# Shaping a nanobody against a DUF1330 protein

The target is a DUF1330 domain-containing protein from Rhodobacterales.

Target sequence: MTATVIALVTLREDQQLALSEYLRVTEPLLKKAGGRVVKRFEINEVIVGHRPARSVVIVEYPDRAAVDSVFESPEYKGIIPVRDIAFADYHVSIVET

Starting nanobody, numbered sequentially along its chain: AVQLQASGGGFVQPGGSLRLSCAASGFTSSIVATGWFRQAPGKEREFVSYIRWSDGSTYYEDSVKGRFTISRDNSKNTVYLQMNSLRAEDTATYYCAALTVDRSSGRYGDYWGQGTQVTVSS

Every structure here is a computed model, and every binding outcome is a prediction rather than a measurement.

## The binding loops and the target's helices

Which way does R52K/A98W/G106I shift predicted affinity? The binder's Arg52, in CDR2, forms a salt bridge with target Glu21 and rests against the like-charged target Arg24. In CDR3, Ala98 and Gly106 only graze the target's Leu17 and Pro81, respectively.

Sharply downward. No reliable binding pose emerges, so there are no new contacts to inspect. Two small residues become bulky and may crowd the interface, but no single replacement can be blamed.

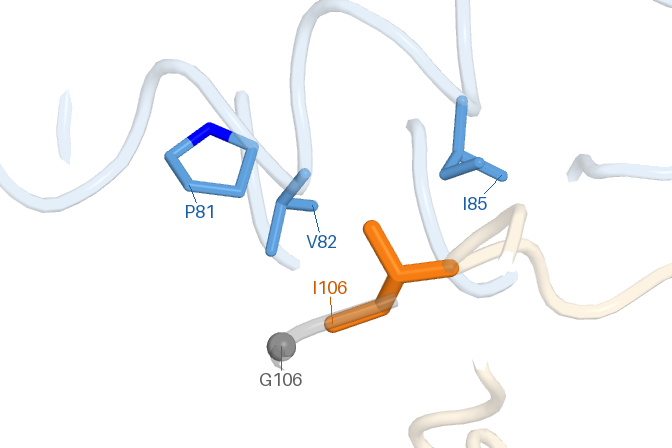
G106I overlaid on the earlier pose near target Pro81, Val82 and Ile85, with the old residue gray, the new one orange and the target's residues blue. In every panel, a dashed line is a polar contact in that particular model; the discussion ignores those that don't recur across predictions.

Is R52Y alone, trading that salt bridge for an aromatic ring, predicted to make the nanobody bind more tightly?

No, it is predicted to bind far less tightly, and its placement is uncertain. The starting arrangement may depend on the charge pairing with target Glu21.

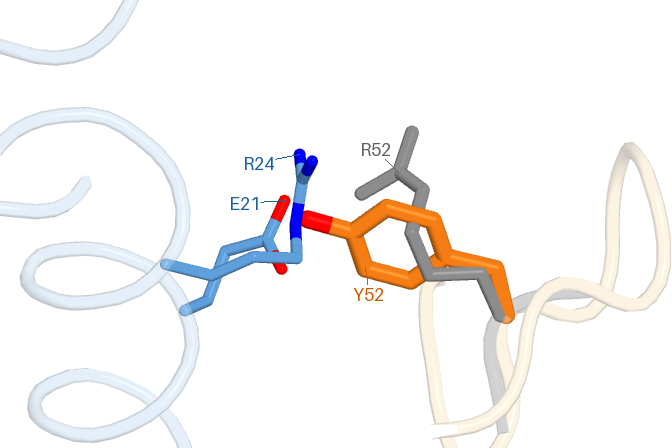
R52Y overlaid on the earlier pose beside target Glu21 and Arg24.

Is A33V better, worse or a tie? Ala33, in CDR1, just brushes target Leu17, and valine adds two methyl groups.

Much worse, by prediction. The mutant finds no convincing pose, perhaps because this arrangement leaves no room for a branched side chain. The starting sequence remains the working design.

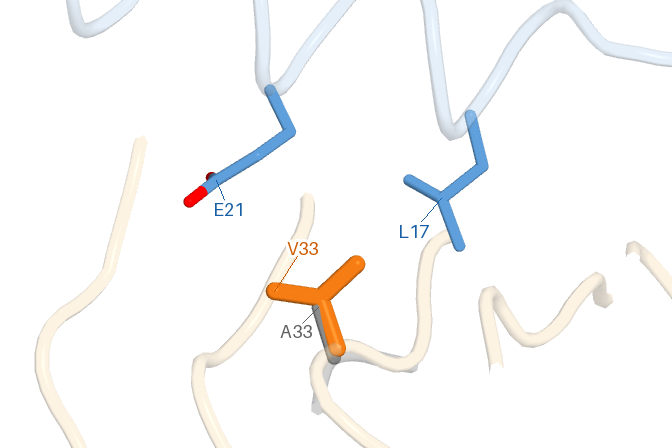
A33V overlaid on the earlier pose near target Leu17 and Glu21.

Where does R52Y/V101Y/D110N send modelled affinity? Besides removing the Arg52 salt bridge, it alters two CDR3 residues. Val101 has no lasting target contact, while Asp110 lies against the target's Gln15 and Leu17 and hydrogen-bonds along the stretch from Gln15 to Ala18.

Upward: predicted affinity rises, and this mutant becomes the working design. The pose shifts. Tyr52 hydrogen-bonds to the target's Ser20 and Glu21 and leans on its Arg24, while Asn110 hydrogen-bonds to target Gln15 and touches target Ile85. Tyr101 makes no steady contact. The binder's Tyr50 also trades hydrogen bonds with target Glu21 and Arg24 for one with Ser20. Since R52Y alone was harmful, the gain probably comes from replacements acting together in the shifted pose.

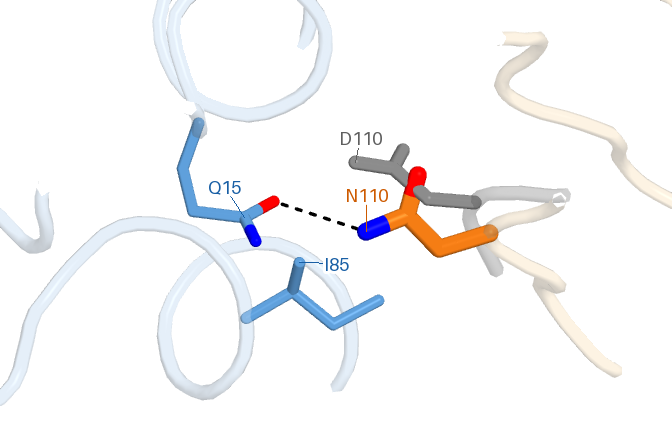
D110N near target Gln15 and Ile85, with the old binder overlaid on the new pose.

Is Y52R/S57T/N110D expected to bind more tightly than this working design? It returns Tyr52 and Asn110, with the hydrogen bonds just described, to their charged originals, and changes Ser57, a CDR2 residue with no steady target contact.

No, modelled binding is far weaker, with no dependable pose. Tyr101 seems unable to sustain the gain without Tyr52 and Asn110, although Thr57 could share the blame.

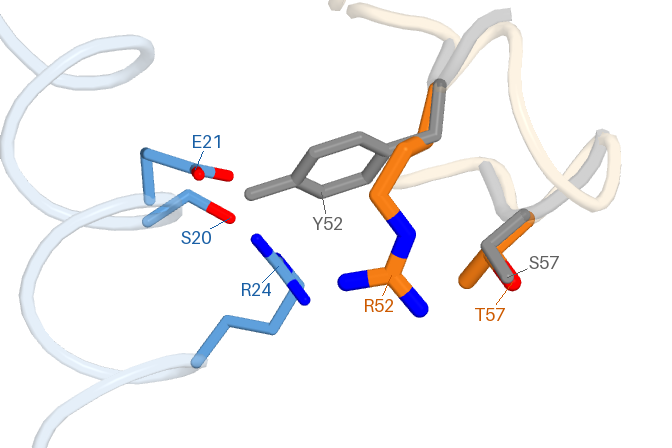
Y52R/S57T overlaid on the earlier pose near target Ser20, Glu21 and Arg24.

Would you call V32A/Y59I/N110Q better, worse or a tie? Val32 in CDR1 skims target Glu21, Tyr59 in CDR2 skims target Ser20, and Asn110 meets the target's Gln15 and Ile85.

Far worse, the prediction says, and the complex is poorly defined. Glutamine keeps the amide but holds it one carbon farther out, which might spoil the bond to target Gln15. The other two replacements may matter as well.

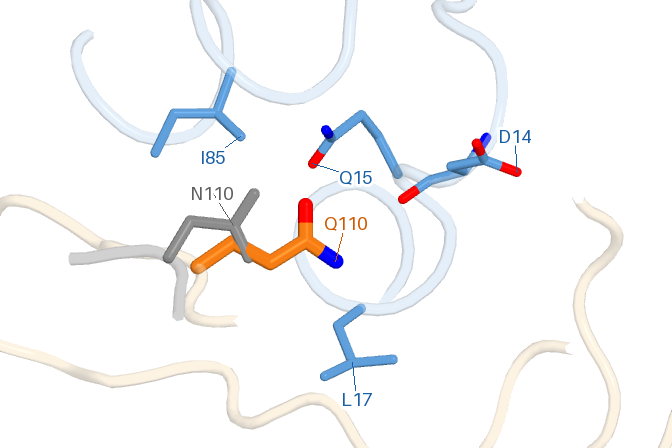
N110Q overlaid on the earlier pose among target Asp14, Gln15, Leu17 and Ile85.

## Around the target's Leu17

In which direction does G35Y/Y50H/Y108P move computed affinity? Gly35 in CDR1 scarcely reaches target Leu17. Tyr50 in CDR2 covers the target's Gln16, Leu17 and Ser20, and Tyr108 in CDR3 sits on its Ile79 and Val82.

Expected affinity drops steeply, and no clear pose remains. Crowding at position 35, a smaller ring at 50 and a proline constraining CDR3 are all plausible causes that this mutant cannot separate.

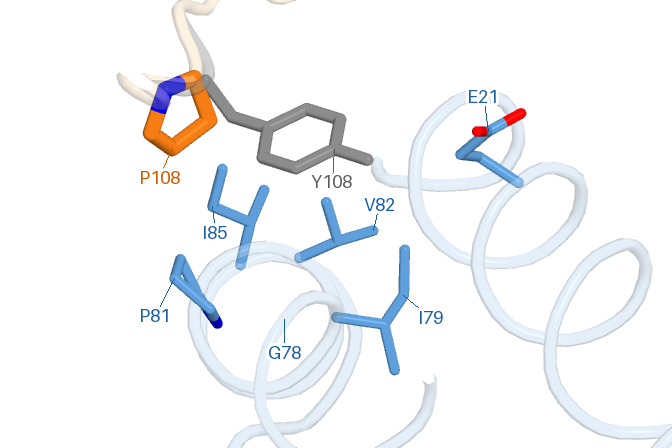
Y108P overlaid on the earlier pose near target Ile79, Pro81 and Val82.

Does A33V tighten modelled binding when made in the current working design? Here Ala33 rests directly against target Leu17.

Yes, predicted binding is much tighter, and Val33 is carried forward. It also nestles against target Leu17, while the binder's Leu99 leaves that residue and Tyr108 leaves target Ile79. Valine probably fits the leucine's hydrophobic surface more fully than alanine does. The same replacement hurt the starting design, so its value appears to depend on the pose.

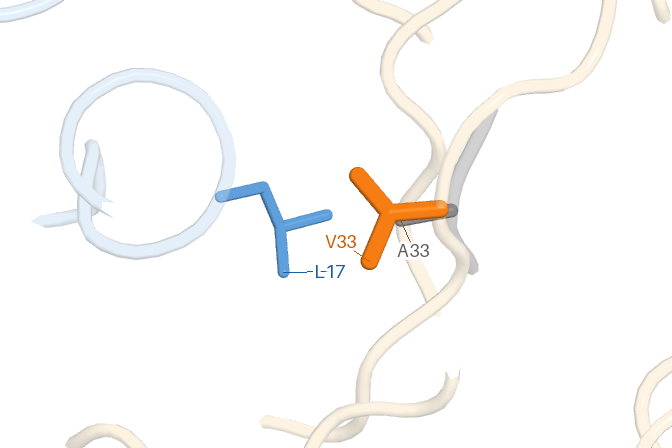
A33V beside target Leu17.

Is V33E, which puts a carboxylate at this contact with target Leu17, better, worse or a tie?

Worse, as modelled. Glu33 still touches the leucine and adds a hydrogen bond to target Ser20, but it sits near the negative target Glu21. The binder's Arg45 also loses its salt bridge to target Asp14. Charge repulsion likely outweighs the added bond.

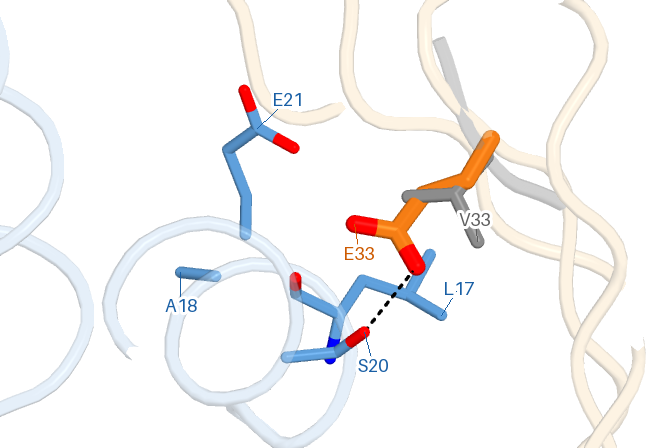
V33E among target Leu17, Ala18, Ser20 and Glu21.

Which way does T34F push expected affinity? Thr34, next along CDR1, has only glancing contact with target Leu17.

Neither way: predicted affinity is about unchanged, and Thr34 stays. Phe34 is just as peripheral, suggesting that this side chain contributes little to the interface. Contacts gained elsewhere, including binder Phe37 with target Gln16, bring no evident benefit.

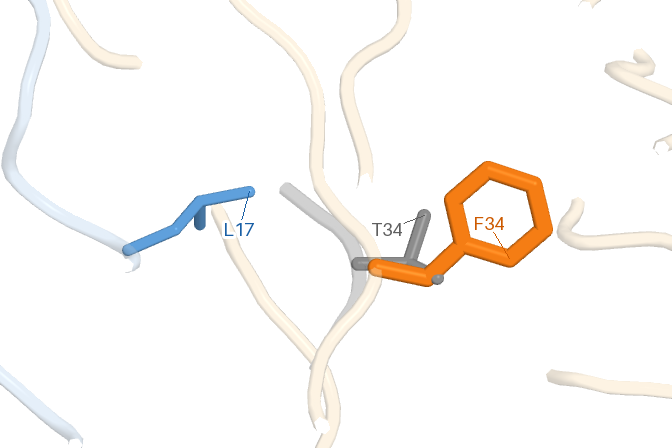
T34F near target Leu17.

Is Y50N predicted to bind more tightly than the working design? Tyr50 presses against the target's Leu17 and Ser20 and hydrogen-bonds to the serine.

No, it is expected to bind about as tightly, and Tyr50 is kept. Asn50 preserves both the leucine contact and the hydrogen bond, so those interactions may matter more than the ring itself.

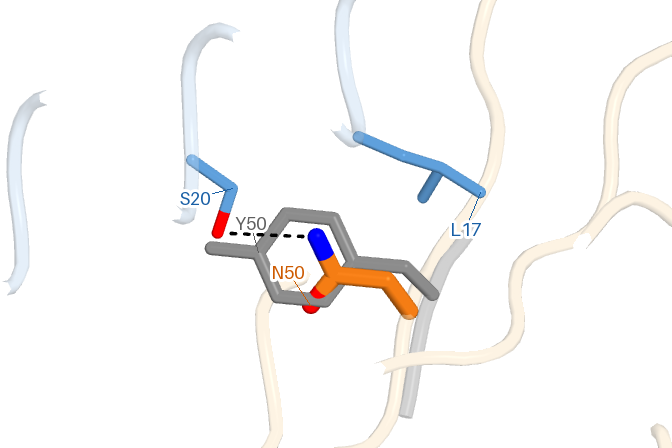
Y50N beside target Leu17 and Ser20.

Does G35W/Y108F/N110S come out better, worse or level? Gly35 lies at the fringe of target Leu17, Tyr108 rests on target Val82, and Asn110 hydrogen-bonds to target Gln15.

Much worse in the prediction, with no trustworthy pose. Tryptophan may not fit where glycine was, and serine may be too short to replace asparagine, but neither effect is separated from the loss of Tyr108's hydroxyl.

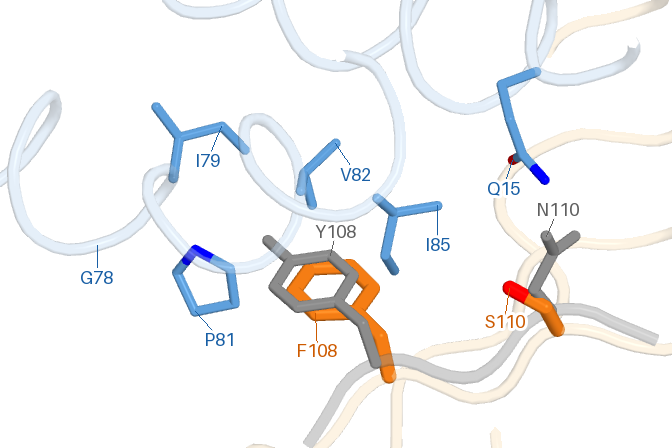
Y108F/N110S overlaid on the earlier pose near target Gln15, Val82 and Ile85.

## Facing the target's Ser20, Glu21 and Arg24

Does Y52L move modelled affinity up, down or not at all? Tyr52 hydrogen-bonds to the target's Ser20 and Glu21, including the glutamate's backbone, and lies against its Arg24.

Far down, by prediction. Leu52 keeps the arginine contact but makes none of those hydrogen bonds, and Tyr50 loses its own bond to target Ser20. Hydrophobic bulk alone seems insufficient for this polar patch.

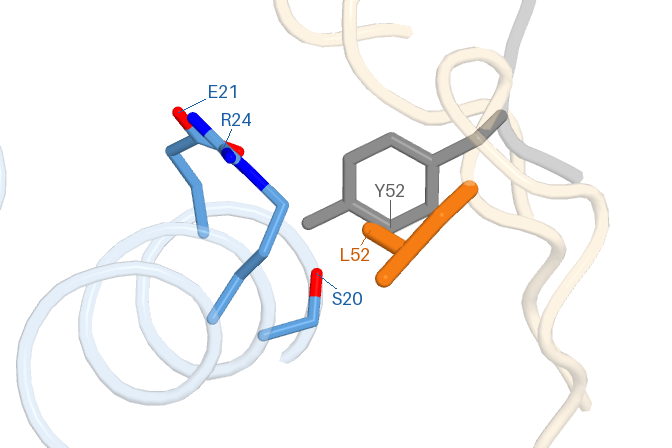
Y52L facing target Ser20, Glu21 and Arg24.

Is predicted binding tighter with Y52W/Y101V/N110A? This mutant replaces the same Tyr52, reverts Tyr101, which has no steady partner, and removes the Asn110 amide that bonds to target Gln15.

No, computed binding is far looser, and the nanobody has no settled position. Tryptophan probably cannot reproduce tyrosine's hydrogen bonds, and alanine's side chain makes none, though the contribution of each replacement is unknown.

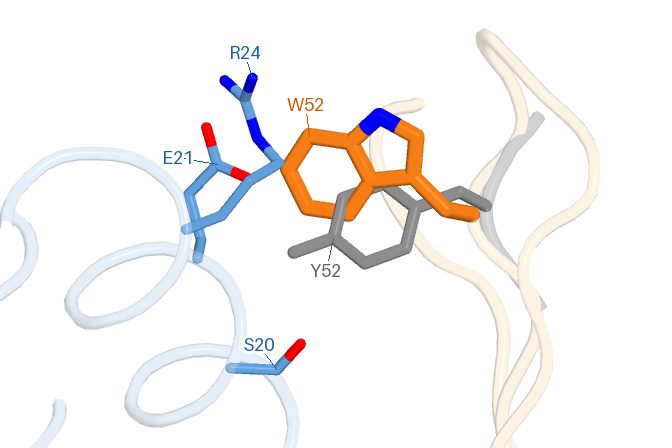
Y52W overlaid on the earlier pose beside target Ser20, Glu21 and Arg24.

Is Y52N better, worse or a tie? It offers a small polar side chain where tyrosine spans the target's Ser20, Glu21 and Arg24.

Predicted to be worse, though less severely than leucine. Asn52 hydrogen-bonds only to target Glu21, while the binder's Ser54 and Asp55 pick up contact with target Arg24. Tyrosine's advantage probably lies in combining reach, packing and hydrogen bonding.

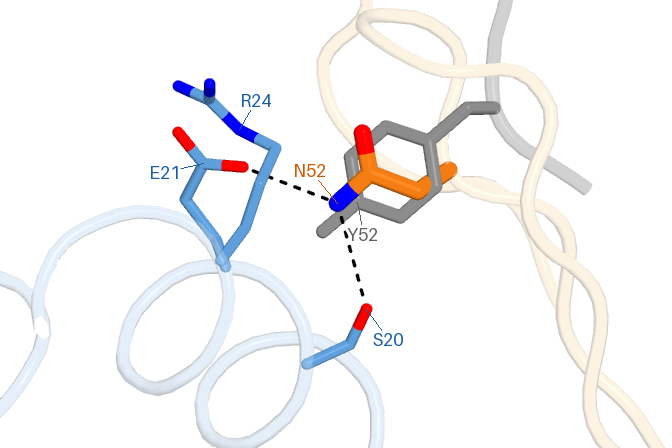
Y52N facing target Ser20, Glu21 and Arg24.

How does predicted affinity shift with V32R/G35M/Y50S? Val32 and Gly35 lightly touch target Glu21 and Leu17, respectively, and Tyr50 engages the target's Leu17 and Ser20.

Modelled affinity falls a long way, and the nanobody adopts a different pose. Arg32 meets target Ile85, Met35 lies on target Leu17 and Glu21, and Ser50 hydrogen-bonds to that glutamate. These contacts alone do not explain the drop, which may reflect the loss of the previous fit.

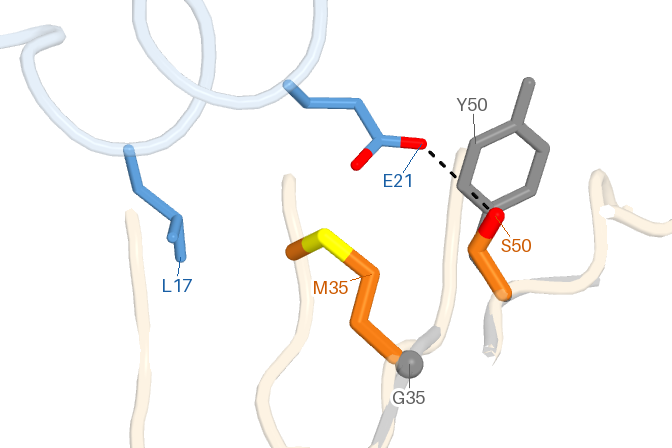
G35M/Y50S near target Leu17 and Glu21, with the old binder overlaid on the new pose.

## The whole interface

The best design carries A33V/R52Y/V101Y/D110N. It is predicted to bind far better than the starting nanobody, through a confidently modelled interface.

Final sequence: AVQLQASGGGFVQPGGSLRLSCAASGFTSSIVVTGWFRQAPGKEREFVSYIYWSDGSTYYEDSVKGRFTISRDNSKNTVYLQMNSLRAEDTATYYCAALTYDRSSGRYGNYWGQGTQVTVSS

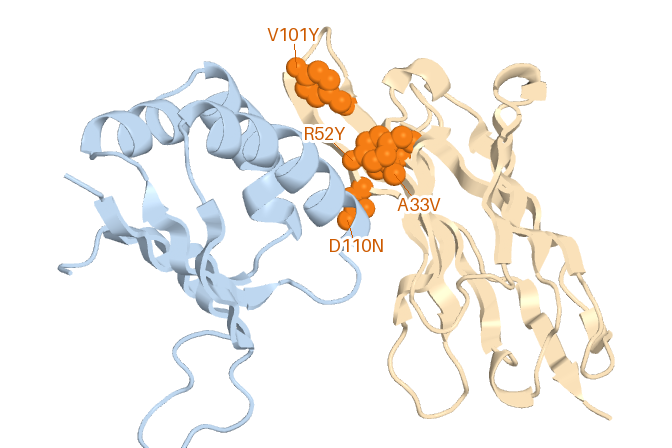
The final complex, with the target pale blue, the binder pale orange and the side chains that differ from the start as orange spheres.

The predictions favor a hydrophobic surround for target Leu17, with a compact valine at binder position 33 alongside Phe37 and Tyr50. For the target's Ser20, Glu21 and Arg24, they favor a tyrosine at 52 that can both pack and hydrogen-bond. Both preferences appear only in designs that also carry Tyr101 and Asn110, whose neutral side chain meets target Gln15. Position 50 accepts either tyrosine or asparagine, each touching target Leu17 and bonding to target Ser20.

Around this core, the binder's Leu99 rests on target Ala18 and Glu21, and Tyr108 on target Val82. From the framework, Phe47 meets target Gln16, while Phe37, Trp112 and the salt-bridging Arg45 gather at target Asp14. None of these supporting positions is tested alone.

In this pose, the predictions argue against a negative charge at 33 and against a purely hydrophobic or short polar residue at 52. Enlarging Gly35 or replacing Asn110 also looks risky, although those replacements always come with others. Above all, the predictions favor keeping the combination together, since Val33 and Tyr52 each harm the starting design when introduced alone.